# A helical minibinder on a peptidase inhibitor of family I36

Let us begin with the surface our binder covers. It is a patch of strands and loops, with charged side chains lying beside aromatic and small aliphatic ones, and it belongs to a family I36 peptidase inhibitor from Pseudonocardiaceae.

Here is the target, possibly one domain of a larger protein: MSLRTKVSAAVVGAATIGGMLVAAPGAFADECWKQPNETRICTAYPGSGGELRLYTYPPASAGADYKMQGTDSLGRPVHLDRAKAGGWDGPLGGGNGSTAILSRQGTAWRACVNVGNNQYHCTVWA

And here is the starting binder, 64 residues with three helices: MTLNEYVQKRLSENASPDRHAALLARVVKELDKSPLGMSPKEYERRYREALERVLREDEEWRRR

Modelled complex:
């Protein structure tokens, strides 16, 4: 029984032995942190299982831009959205299990995964 | 509520959709400065605080 992982869909020790393992859509907190190499990772936990991640890679050199990538641990179709005035641009860079790596361009991004029947679960904008 | 739900709610309550991207970009700029090793809970708190600051500053700017 994994907790914040798939195992999943999961309730951490909320529970009691009989703890409720009910994953309402959007019920899990997004988890963001920065790795020692400055890569930021925001993880979401779709109710259908798996882990959806948005990676923000630090600039490769002075003056270079941050790069964005999304992944889905279950290999589902995942894409990126880029925030813009009035909405967003997307779907961008889509692929099965991972997106293309795209320049951040000074705005916020999210990763979204198709959890079936063209229903999408997304990370926070970051 | 999740961080994502909080963010969507606060943006919809405080800004028209045409301004959401600019506000989010300001939040992201602040988050680029986050220290390494921060727990997810501490990061969520920083995100919420940055968003609220950005929204407050935006409202003050619009009143000038």
């Amino acid at each position: 029984m994994s907790l914040r992982t798939k195992v999943s869909a999961a309730v951490v020790g909320a529970a009691t032995i009989g703890g409720m393992l009910v994953a309402a859509p959007g019920a899990f907190a997004d988890e963001c942190w920065k790795q020692p190499n400055e890569t930021r990772i925001c993880t979401a936990y779709p109710g259908s299982g798996g882990e959806l991640r948005l990676y923000t890679y630090p600039p490769a050199s002075a003056g270079a831009d941050y790069k964005m990538q999304g992944t889905d641990s279950l290999g589902r179709p995942v894409h990126l959205d880029r925030a813009k005035a009035g909405g967003w641009d997307g779907p961008l860079g889509g692929g099965n299990g991972s997106t293309a790596i795209l320049s951040r361009q000074g705005t916020a991004w999210r990763a979204c995964v198709n959890v079936g029947n063209n229903q999408y679960h997304c990370t926070v904008w970051a | 509520m999740t961080l994502n739900e909080y963010v969507q709610k606060r943006l919809s309550e405080n800004a028209s959709p045409d301004r959401h991207a600019a506000l989010l970009a300001r939040v992201v700029k602040e988050l680029d400065k986050s220290p390494l090793g921060m727990s997810p809970k501490e990061y969520e708190r920083r995100y919420r605080e940055a968003l609220e600051r950005v929204l407050r500053e935006d409202e003050e700017w619009r009143r000038r």

All the structures and binding effects we discuss are predictions, and they may be mistaken. Every substitution is in the binder, and each variant is built on and compared with the reference, meaning the best design so far.

## Around the loop between helices 2 and 3

We start with D32P+L36H+P40S, whose predicted effect on binding is strongly unfavorable. In the reference, the binder's Asp32, on helix 2, forms salt bridges with the target's Arg40 and Arg104, rests against Tyr66, and hydrogen-bonds through its backbone to Lys34. Our Leu36, in the loop, lies on the target's Lys34, Pro36 and Glu38, and our Pro40, on helix 3, meets its Glu31 and Trp33. The variant has no reliable pose, so we cannot read its contacts. Proline removes a charge and can distort a helix, but any of these substitutions could contribute.

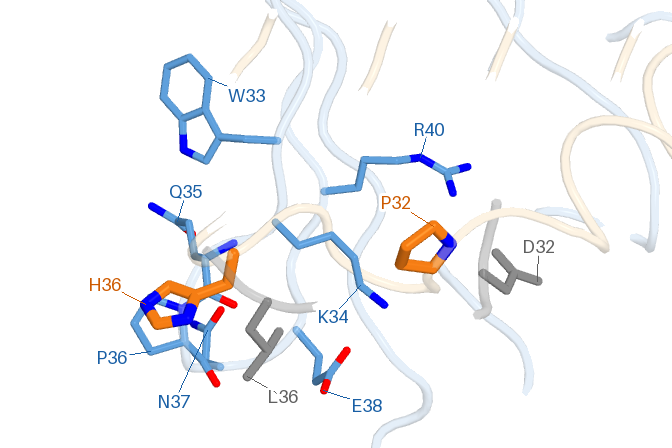
D32P and L36H laid onto the reference pose near the target's Lys34, Glu38 and Arg40, with old side chains in gray, new ones in orange and target residues in blue. These views use one predicted model apiece and draw its polar contacts as dashes; the description keeps to bonds found in a majority of the models.

For A21L+L36E+S39N, the computed verdict is an impaired binder. On helix 2, Ala21 touches the target's Ala83 and Lys84; leucine keeps Ala83 and reaches Gly87, Trp88 and Trp125. In the loop, Glu36 only grazes the target's Lys34 and Glu38, perhaps repelled by the latter, and Asn39 is as peripheral as the serine was. Our Ala25 and Met38 gain contacts, but Asp32 and Tyr43 lose hydrogen bonds and Tyr47 leaves the target's Val124. New packing in one place may not pay for disturbance in others.

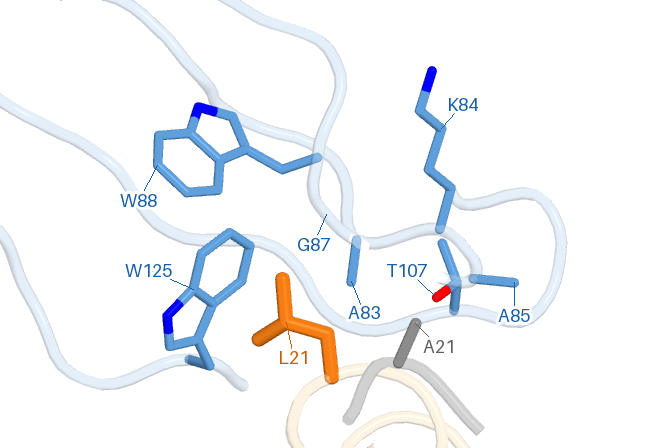
A21L beside the target's Ala83, Lys84, Trp88 and Trp125.

## The Val124 patch and the arginine pair

Y47E is predicted to hinder binding severely. The binder's Tyr47, on helix 3, packs against the target's Val124 and hydrogen-bonds to the backbone of Trp125. With glutamate, no convincing complex emerges. This substitution comes alone, so we can assign the loss to it. Presumably a shorter, charged side chain can neither cover the valine nor donate that hydrogen bond.

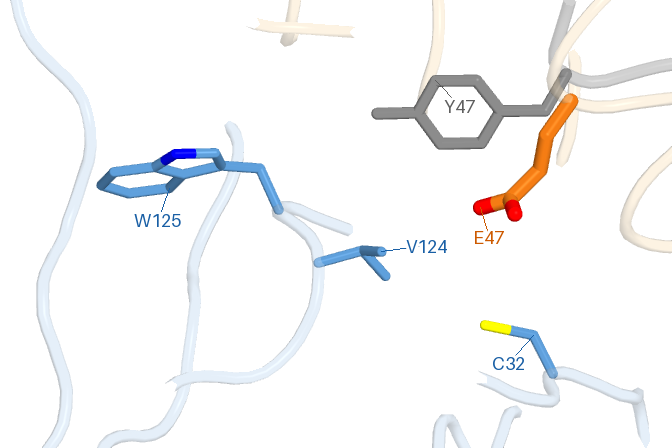
Y47E with the target's Cys32, Val124 and Trp125.

According to the model, L3H+N4Q+D32E probably impairs recognition of the target badly. Leu3 and Asn4, on helix 1, both lean on the target's Val124 in the reference, and the variant cannot be placed with confidence. Glutamate keeps the charge of our Asp32 while adding a carbon, so reach may matter at the arginines. The changes in helix 1 could equally be responsible.

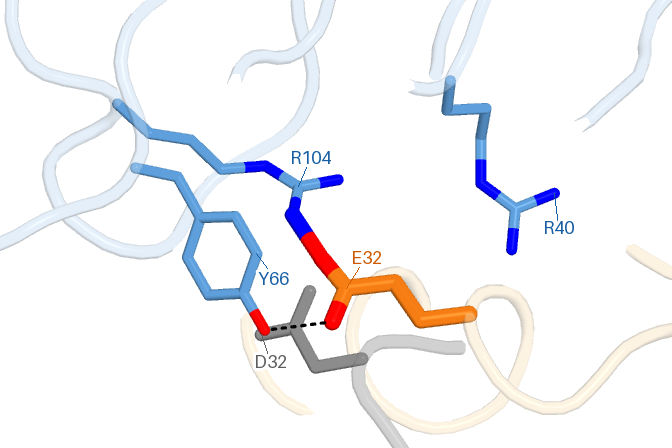
D32E with the target's Arg40, Tyr66 and Arg104.

The predicted affinity of D32W+Y43Q comes out far behind the reference. Our Tyr43, on helix 3, lies against the target's Cys32 and Arg40 and hydrogen-bonds to that arginine. So this variant alters both Arg40 partners, replacing an acid with a bulky ring and a ring with an amide. Its pose is uncertain, and we cannot divide the cost between them.

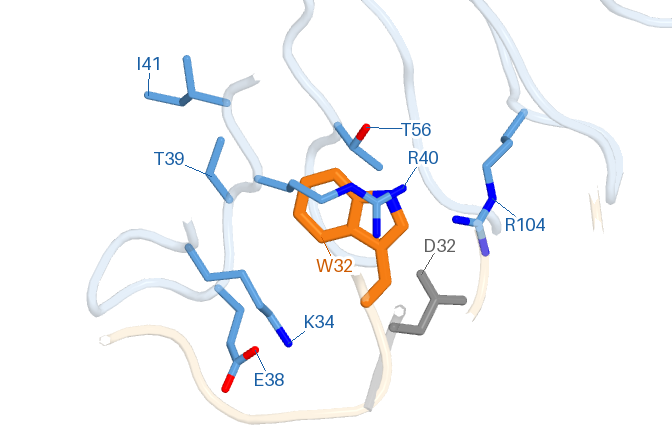
D32W laid onto the reference pose, near the target's Lys34, Arg40 and Arg104.

With D32Y+L36A, the computed affinity is much lower, and no dependable pose appears. Tyrosine cannot form the salt bridges of our Asp32, and alanine offers little of the surface that Leu36 lays over the target's Lys34 and Pro36. The lost charge is a plausible cause, though it is not isolated.

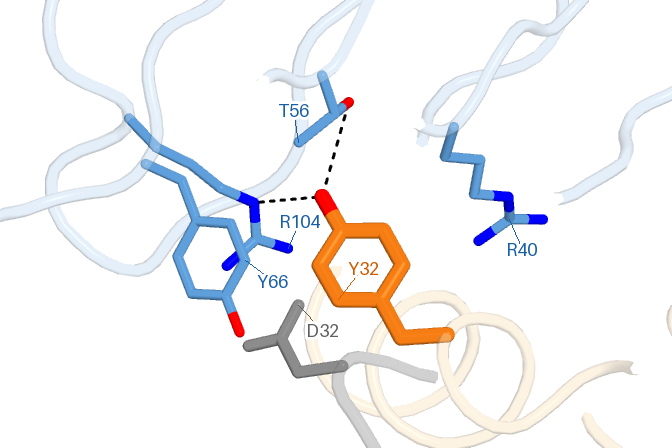
D32Y among the target's Arg40, Thr56, Tyr66 and Arg104.

For V28L+D32I+Y47R, the predicted effect is strongly unfavorable. Our Val28, on helix 2, sits on the target's Ala108 and Ala126, where leucine at least keeps the nonpolar character. But Ile32 offers the arginines no countercharge, and Arg47 replaces the ring over the target's Val124 with a flexible cation. Without a trustworthy pose, these remain chemical arguments.

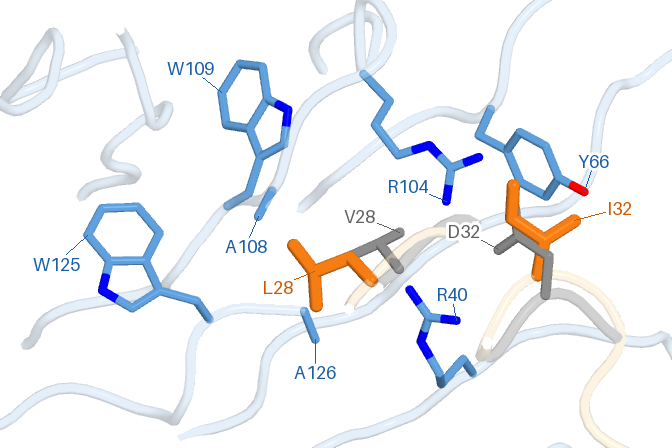
D32I and V28L laid onto the reference pose, with the target's Arg40, Arg104, Ala108 and Ala126.

## Along the Lys34 strand

Now take L36H by itself, where the computed verdict is an improved binder. Histidine keeps leucine's contacts with the target's Lys34 and Pro36, and touches Gln35 in place of Glu38. Next door, our Gly37 gains a backbone-to-backbone hydrogen bond with Lys34, suggesting that the loop settles better along the strand. L36H is carried forward as the new reference. It also appeared in our opening variant, whose trouble therefore more likely comes from D32P or P40S.

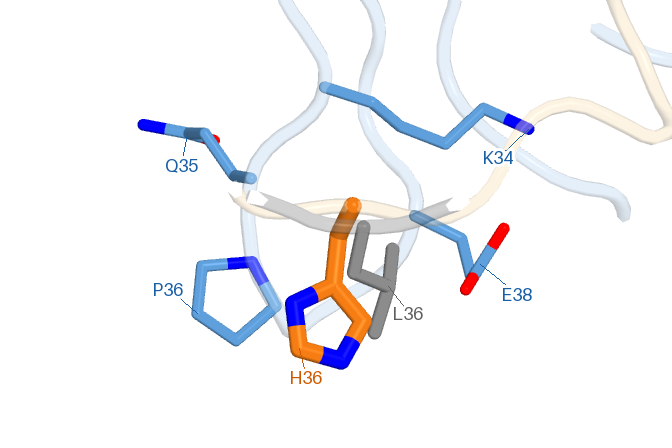
L36H against the target's Lys34, Gln35, Pro36 and Glu38.

On this binder, K33N is predicted to hinder binding. Position 33, at the end of helix 2, hardly reaches the target's Lys34 with either side chain. Elsewhere, our His36 leaves Lys34 and Gln35 for a hydrogen bond to Glu38, while our Asn4 and Val7 gain contacts with the target's Cys122 and Val124, respectively. These mixed shifts do not clearly explain the loss, and we keep Lys33.

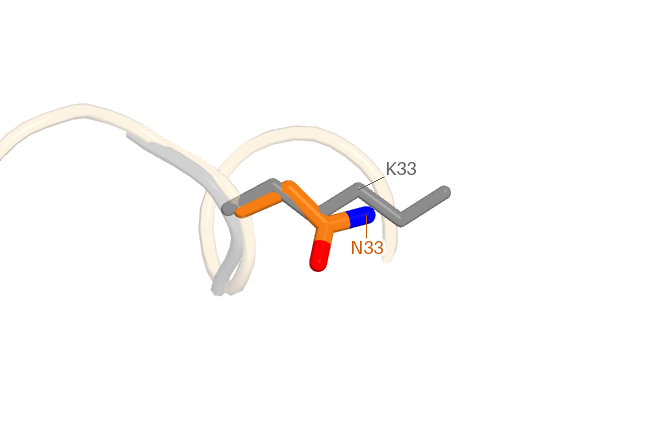
K33N, with no target residue near enough to be drawn.

## Where helices 2 and 3 meet the target

The model suggests that D18L+D32E+E44A greatly impairs recognition, and it finds no secure pose. Our Asp18, on helix 2, only brushes the target's Ala85 and Gly86, and our Glu44, on helix 3, scarcely meets its Asp30. With those contacts so light, suspicion falls on D32E. The arginine pair may need the shorter reach of aspartate, although glutamate again comes with other substitutions.

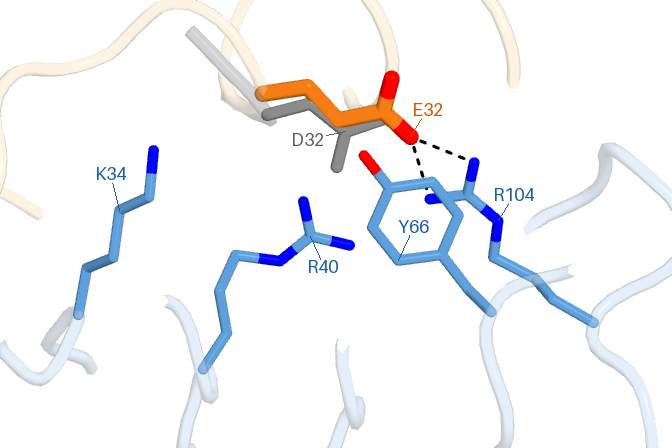
D32E beside the target's Lys34, Arg40, Tyr66 and Arg104.

The modelled affinity of E5P+Y43Q+E44D falls far behind the reference, with no credible placement. Our Glu5 touches the target's Lys6, and proline there could disturb helix 1. Asp44 shortens a marginal side chain. Gln43 removes a ring that in this reference spans the target's Cys32, Trp33 and Arg40, which looks costly but cannot be separated from the proline.

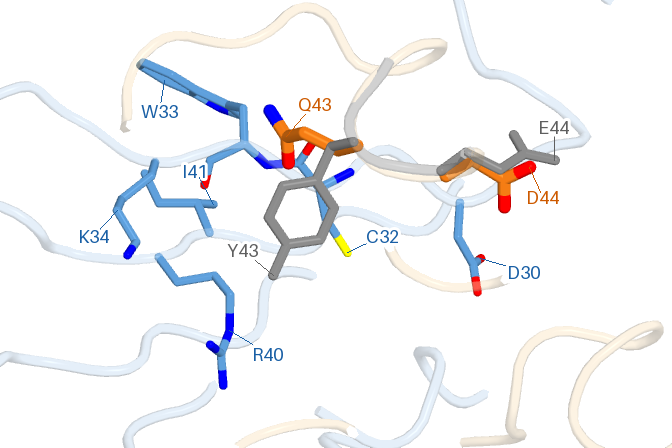
Y43Q and E44D laid onto the reference pose, near the target's Asp30, Cys32, Trp33 and Arg40.

For P40Q+Y47T, predicted affinity is much lower, and the pose is unresolved. Our Pro40 rests on the target's Glu31, and glutamine makes the start of helix 3 less rigid. Threonine at 47 is probably too short both to cover the target's Val124 and to reach the Trp125 backbone, which fits what Y47E shows.

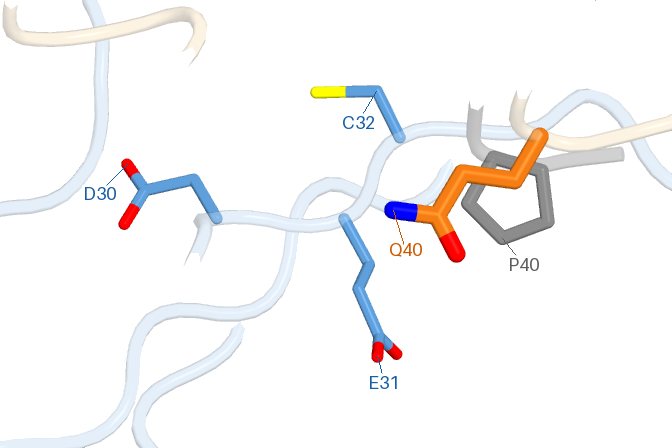
P40Q near the target's Asp30, Glu31 and Cys32.

With V28I+E44H, the predicted effect is favorable. Ile28 keeps valine's contacts with the target's Ala108 and Ala126. Where our Glu44 barely meets the target's Asp30, His44 packs against its Glu31 and Cys32 and hydrogen-bonds to the Cys32 backbone. Removing an acid beside acidic neighbors may help, though the credit belongs to the pair. Our Val7 also reaches the target's Val124, and Ser34 and His36 gain hydrogen bonds, while Asp32 loses its backbone bond and His36 leaves the target's Lys34 and Gln35. Both substitutions join the reference.

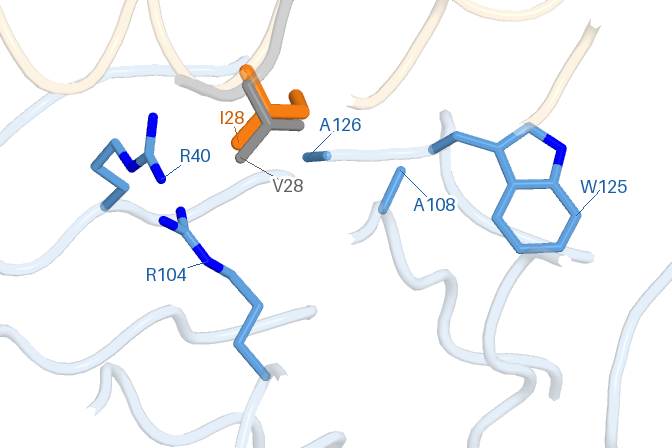
V28I with the target's Arg104, Ala108, Trp125 and Ala126.

## The loop backbone and the face of helix 2

For S34A+H36G+R46V, the computed verdict is an improved binder. Our Ala34 gives up serine's side-chain hydrogen bond to the target's Lys34 but keeps the backbone one. Gly36 bonds to the target's Glu38 through its backbone, replacing histidine's side-chain interaction. Position 46, on helix 3, has no steady contact before or after. Our Leu31 and Asp32 gain backbone bonds to Lys34, and Leu31 meets Arg40, while our Met38 lets go of Lys34 and His44 of Glu31. Smaller side chains may let the loop backbone fit better, but none is tested alone. All three are carried forward.

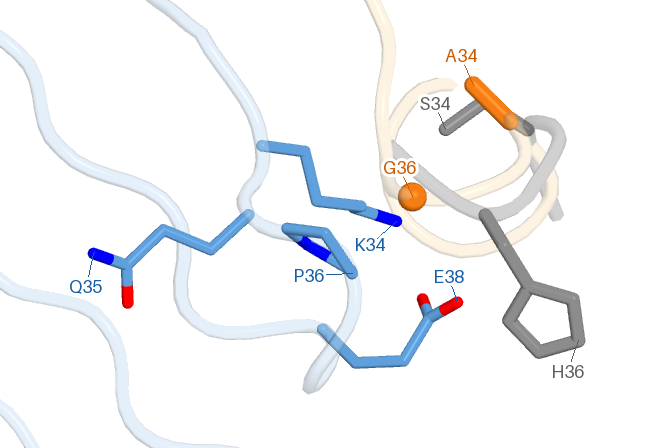
H36G and S34A along the target's Lys34, Gln35, Pro36 and Glu38.

L24F+D32W+P40E is predicted to hinder binding severely, leaving no reliable pose. Our Leu24, on helix 2, fits against the target's Ala108 and Trp125, where phenylalanine may be too large. Trp32 removes the salt bridges, and Glu40 puts an acid where proline meets the target's Glu31 and Trp33. Each could contribute.

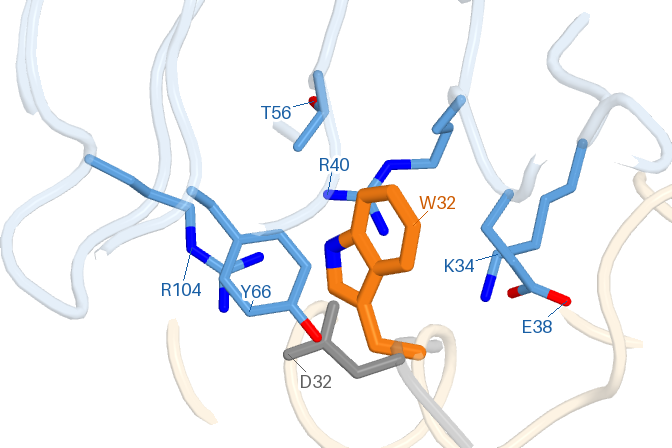
D32W laid onto the reference pose, among the target's Lys34, Arg40, Tyr66 and Arg104.

According to the model, I28V+L31M probably leaves recognition intact. Val28 retains the target's Arg104, Ala108 and Ala126 but loses Thr107. Met31, also on helix 2, keeps the backbone bond to the target's Lys34 and drops the packing on Arg40. Our Leu3 and His44 gain contacts, while Tyr47 slips off the target's Val124. The changes appear to balance, suggesting some latitude at these positions, and the reference stays.

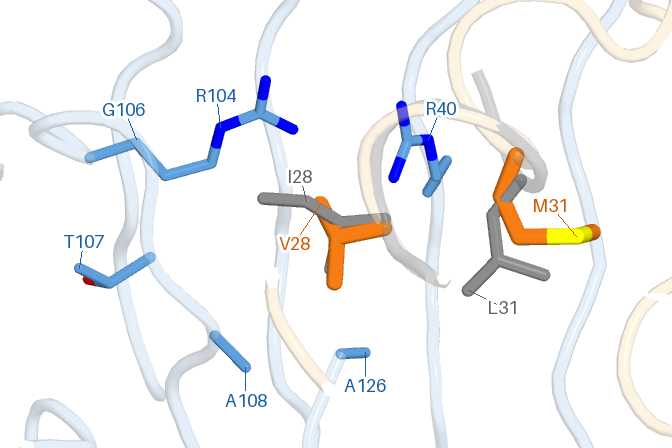
I28V and L31M near the target's Arg40, Arg104, Thr107, Ala108 and Ala126.

## The interface as a whole

Our best design carries V28I+S34A+L36G+E44H+R46V relative to the start. It is predicted to bind far better, with a confidently modelled interface.

Its sequence is: MTLNEYVQKRLSENASPDRHAALLARVIKELDKAPGGMSPKEYHRVYREALERVLREDEEWRRR

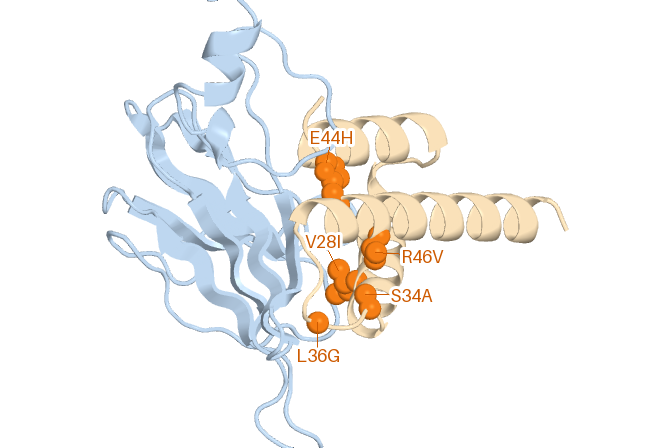
The final complex, with the target in pale blue, the binder in pale orange and the side chains that differ from the start as orange spheres.

So what does this target want? The predictions favor aspartate at binder position 32, facing the target's Arg40 and Arg104. Every variant that replaces it fares far worse, even with glutamate, though always alongside other substitutions. They favor tyrosine at 47, covering the target's Val124 and bonding to the Trp125 backbone, where we have the clearest single-substitution evidence. Tyr43 and Pro40, over the target's Trp33 and its neighbors, also seem worth keeping, on less direct grounds.

Around these, the predictions favor aliphatic side chains on helix 2, with Ala21, Leu24 and isoleucine or valine at 28, and helix 1 resting on the target's Val124. Histidine at 44 and small residues at 34 and 36 accompany predicted gains, with the loop presenting its backbone to the target's Lys34 and Glu38. They argue against changing the charge or length of Asp32, trading either tyrosine for a nonaromatic residue, or assuming that a residue with little contact, such as our Lys33, is free to change.